# Designing an antibody Fv against a putative Se/S carrier domain

The target is a putative Se/S carrier protein-like domain-containing protein from a Fermentibacteria bacterium, and the sequence used may be one domain of it.

Target sequence: MADHLYMIFKSMTHVLSAERTARKSGIFCRMVPIPREISTDCGMCISVKTQDGPAFLDAVKEKGLEPERVEEHEGSGPKSRCYYS

Its site centres on a helix and the neighbouring strands and loops. The binder was an antibody Fv, whose VH and VL chains are each numbered sequentially as shown.

Starting design: VH: EVQLVESGPGLVKPSETLSLTCTVSRFSISDHFWTWIRQPPGKGLEWIGGIYYNGATDYSSWAKSRVTISVDTSKNQFSLKLSSVTAADTAVYYCARLYYDPEELVLYFDLWGQGTLVTVSS VL: DIQMTQSPSSLSASVGDRVTITCQSIKSPKILFLGWYQQKPGKAPKLLIYETDKLESGVPSRFSGSGSGTDFTLTISSLQPEDFATYYCAGLDSSSNDTTFGQGTKVEIK

Predicted starting complex, target first:
């Protein structure tokens, strides 16, 4: 169905930790803004290819990390930046 | 060559809001994580929270209910508001860049402002 | 609240001494992105070591770092007059989900 999974964590600290953990385990992933169709909240998440989803989850669980949501999405894509001014 | 500068009132009355601005020069605020750290007199460093270039925020557990961090990219500035202050909030407040490199997978505080003392007193 | 404990909290040493400072997680199973920072009175902290054992540019080779998981060490192989300062470890605490600092270690002249 979708070619990417978006791994939604509860904080930027978790996102940074998850990206580092997965990449050190050899799993390519990328920090991206949360797509607006998934959340109106301003935030970042991890994009990973659907085929790598199980390996990503295993790797981050080994370090005590687990996404609060996993969403299917076609392509990766920050749409805009969020700022408080 | 100071690249981050804290500014704001040095004296705040109890129950009021502490408000500081960090002005960033020579670097774009469009990258990395931009943080506030404080140090009560004679004590250690305490992380308050930060804001990423896209507006995403992260706060320490104690700060969530009282702190707002925001960014103004047009002025290359980010700010701190801490509500309902008490004498316990008296500290030197630092702004700092939390450098992130996804290629090298590193994260550290590489640039610091000089700090500004904020005293909470009647 | 402090999530990492540095040992000792303070020490007195002479020029030329070998100094060892430790940083240990109290509650977290892992600290990520561990770095060491030096702070002199009236000054902002300065990065010494990042990613556990990598020296920042311009930092003398007498500084070294080691460790993993929950236990980390900063070593100064031969203390110099300019090294009298307070040292902090900092990193990402996986249990609290906060960036956290140790309480600091003050290195003083004996």
């Amino acid at each position: 169905m979708a070619d990417h999974l978006y791994m939604i964590f509860k904080s930027m600290t978790h996102v940074l930790s998850a990206e580092r953990t997965a990449r050190k385990s050899g799993i390519f992933c990328r920090m991206v803004p949360i797509p607006r169709e998934i959340s109106t909240d301003c935030g970042m998440c991890i994009s990973v290819k659907t085929q790598d989803g199980p390996a990503f989850l295993d790797a981050v669980k080994e370090k005590g990390l687990e996404p609060e949501r996993v969403e299917e999405h076609e392509g990766s894509g920050p749409k805009s930046r969020c700022y408080y001014s | 060559e100071v690249q981050l500068v804290e500014s704001g009132p040095g004296l705040v009355k109890p129950s009021e809001t502490l408000s500081l601005t960090c002005t960033v020069s020579r670097f774009s605020i469009s990258d990395h994580f931009w943080t506030w750290i404080r140090q009560p007199p004679g004590k250690g460093l305490e992380w308050i929270g930060g804001i990423y270039y896209n507006g995403a925020t992260d706060y320490s557990s104690w700060a969530k209910s009282r702190v707002t961090i925001s960014v103004d990219t047009s002025k290359n500035q980010f700010s701190l508001k801490l509500s309902s202050v008490t004498a316990a909030d008296t500290a030197v407040y630092y702004c700092a860049r939390l450098y992130y490199d996804p290629e090298e997978l590193v994260l550290y505080f590489d640039l610091w402002g000089q700090g500004t003392l904020v005293t909470v007193s009647s | 609240d402090i999530q990492m404990t540095q040992s000792p909290s303070s020490l007195s040493a002479s020029v030329g001494d070998r100094v060892t400072i430790t940083c240990q997680s109290i509650k977290s199973p892992k600290i990520l992105f561990l770095g060491w920072y030096q702070q002199k009175p009236g000054k902002a902290p300065k990065l010494l070591i990042y990613e556990t054992d990598k020296l920042e540019s311009g930092v003398p080779s007498r500084f070294s770092g080691s460790g993993s998981g929950t236990d980390f060490t900063l070593t100064i192989s031969s203390l110099q007059p300019e090294d009298f300062a307070t040292y902090y470890c900092a990193g990402l605490d996986s249990s609290s989900n906060d960036t956290t600092f140790g309480q600091g270690t003050k290195v003083e002249i004996k």

In the starting complex, VH covered the target's nonpolar Met12, Leu16, Met31 and Met44 and reached its charged Glu19, Arg20, Arg23 and Lys24. VL met target Thr13, His14, Ser17, Arg20 and Lys63. All structures and outcomes here were computed, and none came from an assay.

Trial 1. The first swaps were VH Leu105→Gly + VL Phe33→Tyr. The leucine had rested against target Arg20, Arg23 and Lys24, and the phenylalanine against Arg20. Carrying both swaps, the binder was predicted to bind more strongly than the starting design, and it became the running best. VH Gly105 hydrogen-bonded to Arg20 through its backbone, while VL Tyr33 kept the Arg20 contact and added a hydrogen bond to target Ser17. Both changes plausibly suited this polar stretch of helix, but neither could be credited alone.

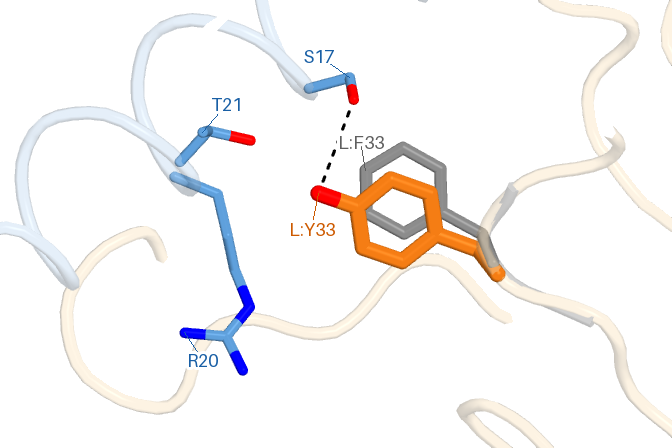
VL Phe33→Tyr near target Ser17, Arg20 and Thr21, with the old binder laid onto the new pose, the old side chain gray, the new one orange and target residues blue. The close-ups each come from a single predicted structure, whose polar contacts are dashed; the description keeps to bonds found in a majority of the models.

Trial 2. VH Tyr100→Asp replaced a ring that lay on target Leu16 and hydrogen-bonded to its backbone and to Glu19. Grafting this swap onto the running best greatly loosened its predicted grip. The complex could not be modelled reliably, so no new contacts could be read. Aspartate probably covered Leu16 poorly and brought a negative charge close to that of Glu19.

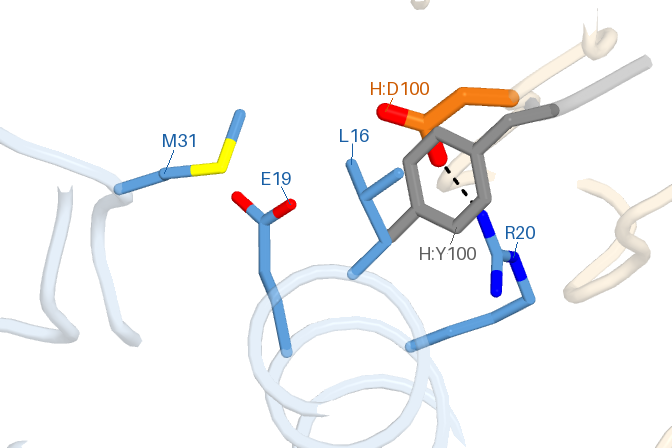
VH Tyr100→Asp with target Leu16, Glu19, Arg20 and Met31.

Trial 3. VL Asn97→Gly removed a side chain that now leaned on target Ser11. The variant showed a loss of predicted affinity and was set aside. The glycine backbone hydrogen-bonded to target Ser11 and Thr13, but VL Ser96 lost its bond to target His14, and VH Tyr52 lost touch with target Met44. In this background, the new bonds apparently did not repay the losses.

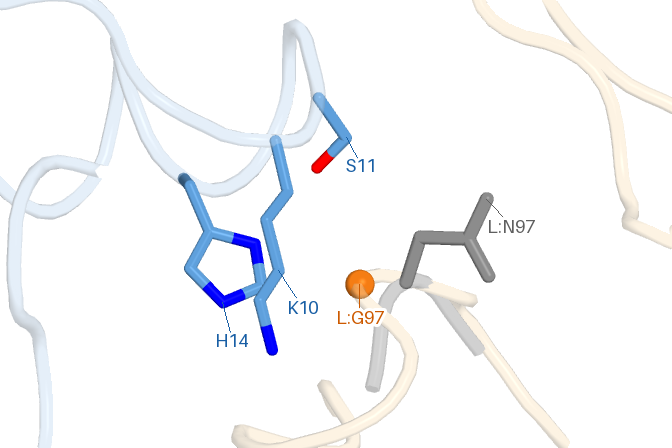
VL Asn97→Gly with target Lys10, Ser11 and His14.

Trial 4. VH Gly105→Glu added an acidic side chain where the backbone hydrogen-bonded to target Arg20. The mutant was expected to bind far less avidly than the running best, and its placement on the target was uncertain. With target Arg20 and Lys24 nearby, charge alone would have argued for glutamate. Size was an incomplete explanation, since leucine had fitted here earlier, so the cause remained unclear.

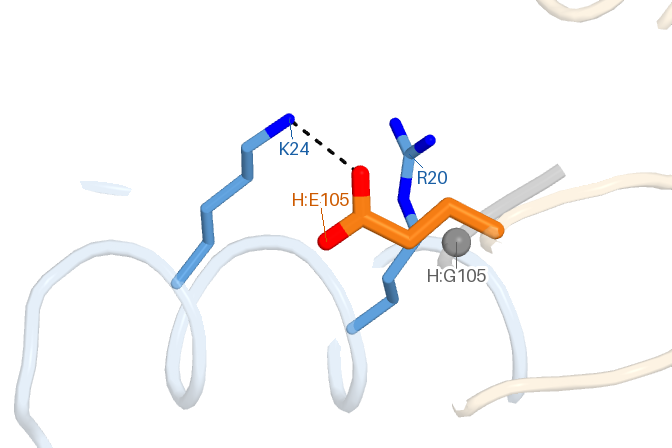
VH Gly105→Glu with target Arg20 and Lys24.

Trial 5. VL Thr99→Ile changed a CDR-L3 residue that had no consistent contact with the target. With this swap, the binder was predicted to be stronger, and it became the running best. The isoleucine settled against target Thr13, as did VH Trp47 from the framework, while VH Tyr100 gained contact with target Glu19 and Met31. Isoleucine branches like threonine but is larger and nonpolar, so it probably helped enclose the methyl group of Thr13.

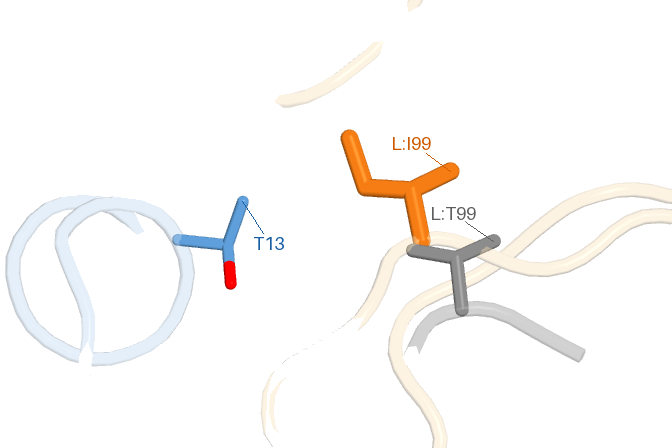
VL Thr99→Ile with target Thr13.

Trial 6. Next came VL Tyr33→Glu + VL Ser95→Ile. The tyrosine lay against target Ser17 and Arg20 and hydrogen-bonded to Ser17 and Thr21, whereas the serine only grazed target Lys10. Together the swaps loosened the predicted grip, and neither was kept. VL Glu33 hydrogen-bonded to Ser17 and formed a salt bridge with Arg20, and the VL Ile95 backbone bonded to Lys10. However, the bonds to Thr21 disappeared, along with the VH Trp47 contact on target Thr13. An exposed salt bridge may have been a poor exchange for the ring, although the swaps were not tested separately.

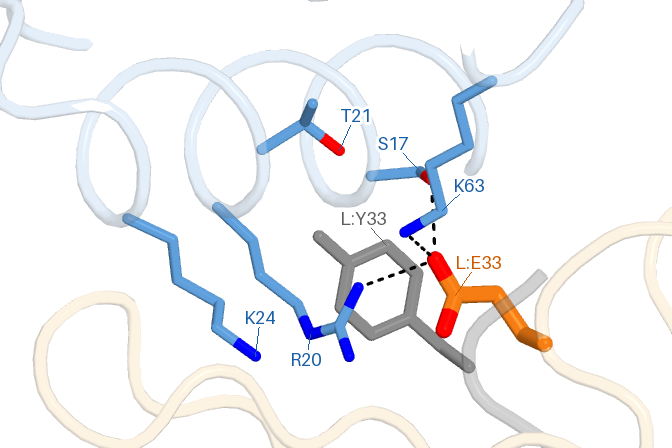
VL Tyr33→Glu with target Ser17, Arg20, Thr21, Lys24 and Lys63.

Trial 7. VH Gly55→Ile altered a CDR-H2 residue that just brushed target Cys42 and Tyr84. Predicted affinity fell, and the glycine stayed. The isoleucine reached target Met44 and made a backbone hydrogen bond to Tyr84, but VH Trp47 left target Thr13 and VH Tyr100 no longer lay against target Glu19. Bulk at the rim may have shifted the binder at the expense of more central contacts.

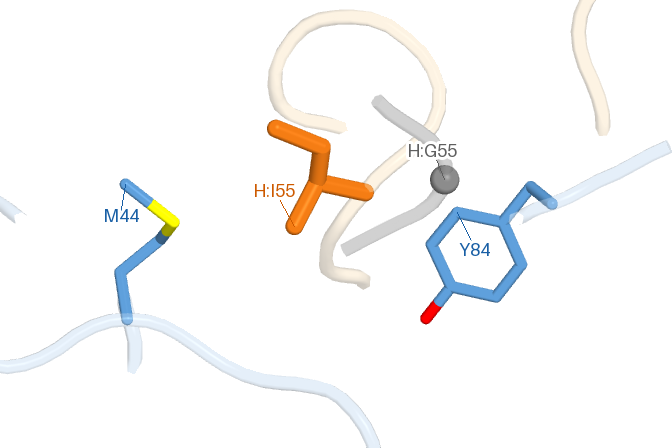
VH Gly55→Ile with target Met44 and Tyr84.

Trial 8. VH Tyr52→Leu replaced a ring resting on target Met31 and Met44. The mutant was expected to bind much less avidly than the running best. Leucine touched both methionines and target Met12 too, while VH Tyr100 lost its packing against target Glu19 and VH Glu104 lost its backbone bond to target Arg20. Aromatic rings interact well with methionine sulfur, and a smaller aliphatic group probably could not seat the binder in the same way.

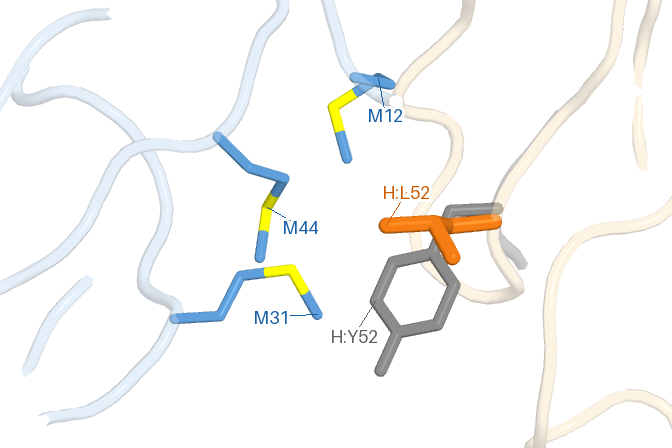
VH Tyr52→Leu with target Met12, Met31 and Met44.

Trial 9. VH Glu103→Gln neutralised a residue that formed a salt bridge with target Arg23 and a backbone hydrogen bond to target Arg20. Carrying this swap, the binder was predicted to be weaker, so glutamate was retained. The backbone bond survived and the salt bridge vanished. Because the two side chains are nearly identical in shape, the missing charge was the likely cause.

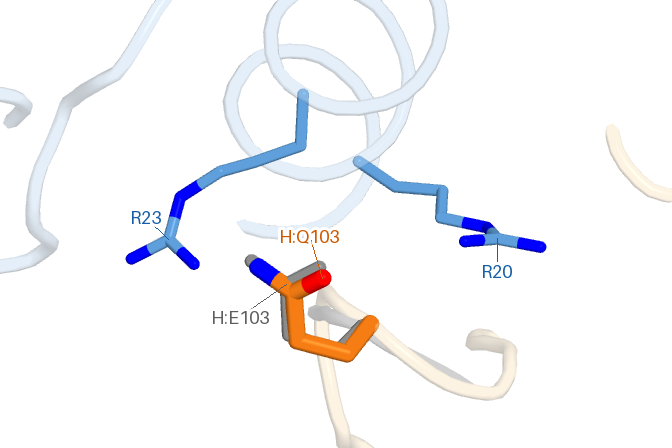
VH Glu103→Gln with target Arg20 and Arg23.

Trial 10. VL Asn97→Gly was tried again, now with VL Ile99 present. The asparagine touched target Ser11, and its backbone hydrogen-bonded to target Thr13. Grafting the swap onto the running best improved its predicted grip, and it was carried forward. Glycine kept the Thr13 bond, VH Ala56 gained contact with target Cys42, and VL Leu92 lost contact with target His14. Only VL position 99 distinguished this background from that of trial 3, suggesting that a flexible glycine helped once isoleucine steadied the loop against Thr13.

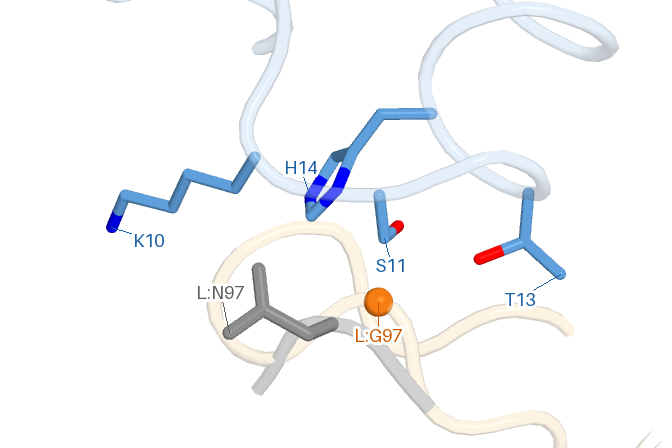
VL Asn97→Gly with target Lys10, Ser11, Thr13 and His14.

Trial 11. VH Asn54→Ser shortened a residue in glancing contact with target Pro33, Cys42 and Met44. The variant lost predicted affinity and was dropped. Serine made similarly faint contacts, with target Cys42, Met44, Cys82 and Tyr84. Elsewhere, VH Phe33 left target Met31, VH Ala56 left Cys42 and VH Leu107 left target Thr13. Asparagine may have mattered more for shaping CDR-H2 than for touching the target.

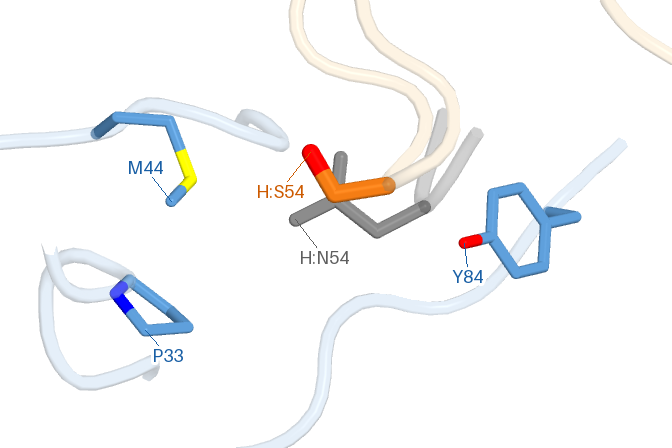
VH Asn54→Ser with target Pro33, Met44 and Tyr84.

Trial 12. VL Ile99→Pro changed the residue nestled against target Thr13. The mutant was expected to bind far less avidly than the running best, and no dependable binding arrangement emerged. Proline restricts the backbone and lacks an amide hydrogen, so it may have distorted CDR-L3 as well as removing the isoleucine's reach.

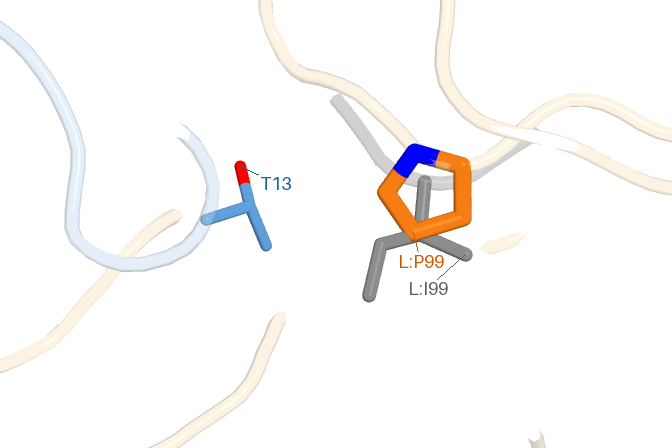
VL Ile99→Pro with target Thr13.

Trial 13. VH Tyr100→His exchanged the ring that covered target Leu16, Glu19 and Met31 and hydrogen-bonded to Glu19. Carrying this swap, the binder was predicted to bind about as well as the running best, which kept its tyrosine. Histidine no longer reached Met31, but it preserved the Leu16 contact and the Glu19 bond. Taken with trial 2, this suggested that the position needed a ring able to donate a hydrogen bond.

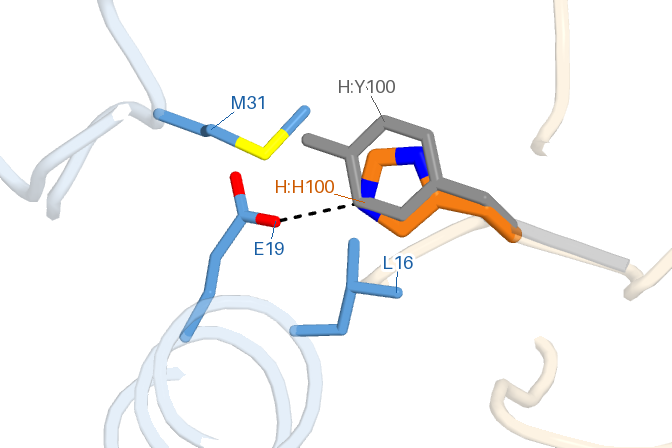
VH Tyr100→His with target Leu16, Glu19 and Met31.

Trial 14. VL Lys30→Gly removed a side chain from a residue that hydrogen-bonded to the backbone of target Glu62 and lay along target Lys63. The swap sharply loosened the predicted grip and was not kept. Glycine made no lasting target contact, and across the interface VH Pro102 lost its hold on target Glu19 and Arg20. The long lysine probably anchored one edge of the Fv, although glycine could also have made CDR-L1 too mobile.

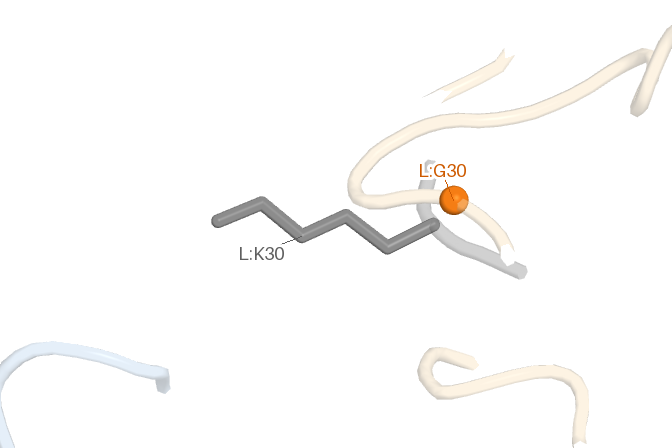
VL Lys30→Gly, with the old binder laid onto the new pose and no target residue near enough to draw.

Trial 15. VL Ile99→Leu put an isomer in place of the residue touching target Thr13. The result was a large loss of predicted affinity, so isoleucine stayed. Leucine still touched Thr13, but VH Phe33 lost target Met31, and VH Ala56 lost target Cys42 and Met44. The local contact did not explain so large a change. Branching next to the backbone, which isoleucine and threonine share and leucine lacks, may have helped position the loop.

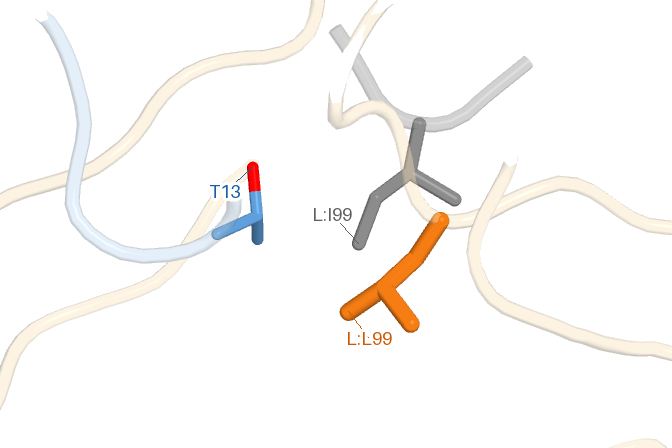
VL Ile99→Leu with target Thr13.

Trial 16. VL Tyr33→Phe + VL Gly97→Asn restored two starting residues. The tyrosine hydrogen-bonded to target Ser17 and Thr21 and lay against Ser17 and Arg20, while the glycine backbone bonded to target Thr13. The double mutant was expected to bind much less avidly than the running best and was discarded. Phenylalanine kept only the Arg20 contact, asparagine bonded to target His14 instead, and VH Trp47 left Thr13. Trial 10 had already favoured glycine in this background, and losing the tyrosine hydroxyl plausibly added to the cost.

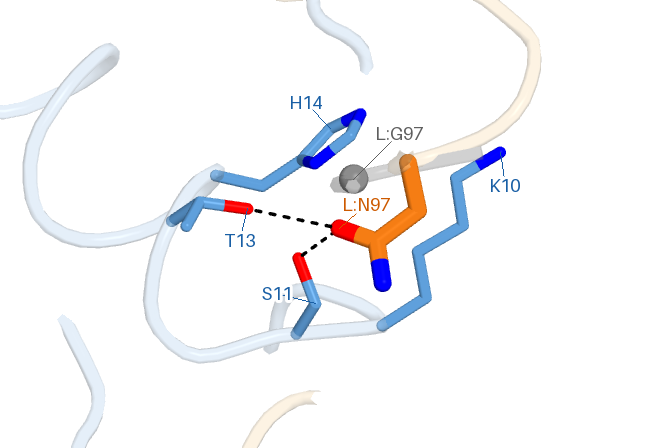
VL Gly97→Asn with target Lys10, Ser11, Thr13 and His14.

The best design overall came from trial 10 and carried VH Leu105→Gly + VL Phe33→Tyr + VL Asn97→Gly + VL Thr99→Ile. It was predicted to bind far better than the starting design, with a confidently modelled interface.

Final design: VH: EVQLVESGPGLVKPSETLSLTCTVSRFSISDHFWTWIRQPPGKGLEWIGGIYYNGATDYSSWAKSRVTISVDTSKNQFSLKLSSVTAADTAVYYCARLYYDPEEGVLYFDLWGQGTLVTVSS VL: DIQMTQSPSSLSASVGDRVTITCQSIKSPKILYLGWYQQKPGKAPKLLIYETDKLESGVPSRFSGSGSGTDFTLTISSLQPEDFATYYCAGLDSSSGDITFGQGTKVEIK

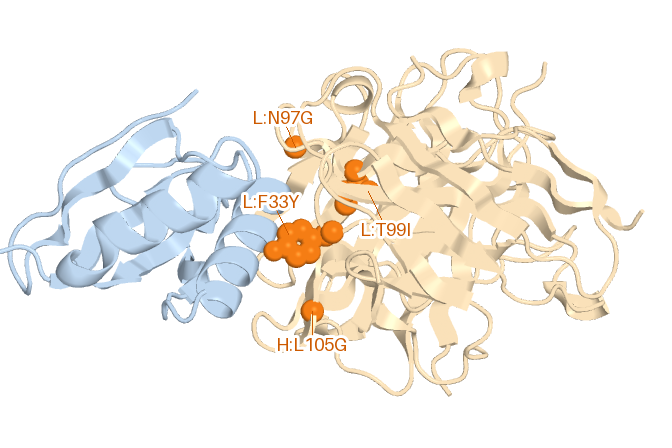
The whole final complex, with the target pale blue, the binder pale orange and side chains that differ from the start shown as orange spheres.

For this target, the predictions favoured rings over the nonpolar patch: tyrosine at VH 52 against target Met31 and Met44, and tyrosine or histidine at VH 100, covering target Leu16 and bonding to Glu19. Around target Thr13, they favoured isoleucine at VL 99, with glycine at VL 97 only in its company. The polar side of the helix suited an acid at VH 103 opposite target Arg23. It also suited tyrosine at VL 33, bonding to target Ser17 and Thr21, together with glycine at VH 105. At the rim, the preferences were a long lysine at VL 30 reaching target Glu62 and Lys63, and asparagine and glycine at VH 54 and 55.

The predictions argued against acids at VH 100 and 105, leucine at VH 52, leucine or proline at VL 99, added bulk at VH 55 and removal of the VL 30 side chain. A new contact was often not enough, and the favoured designs kept the central helix held by both VH and VL.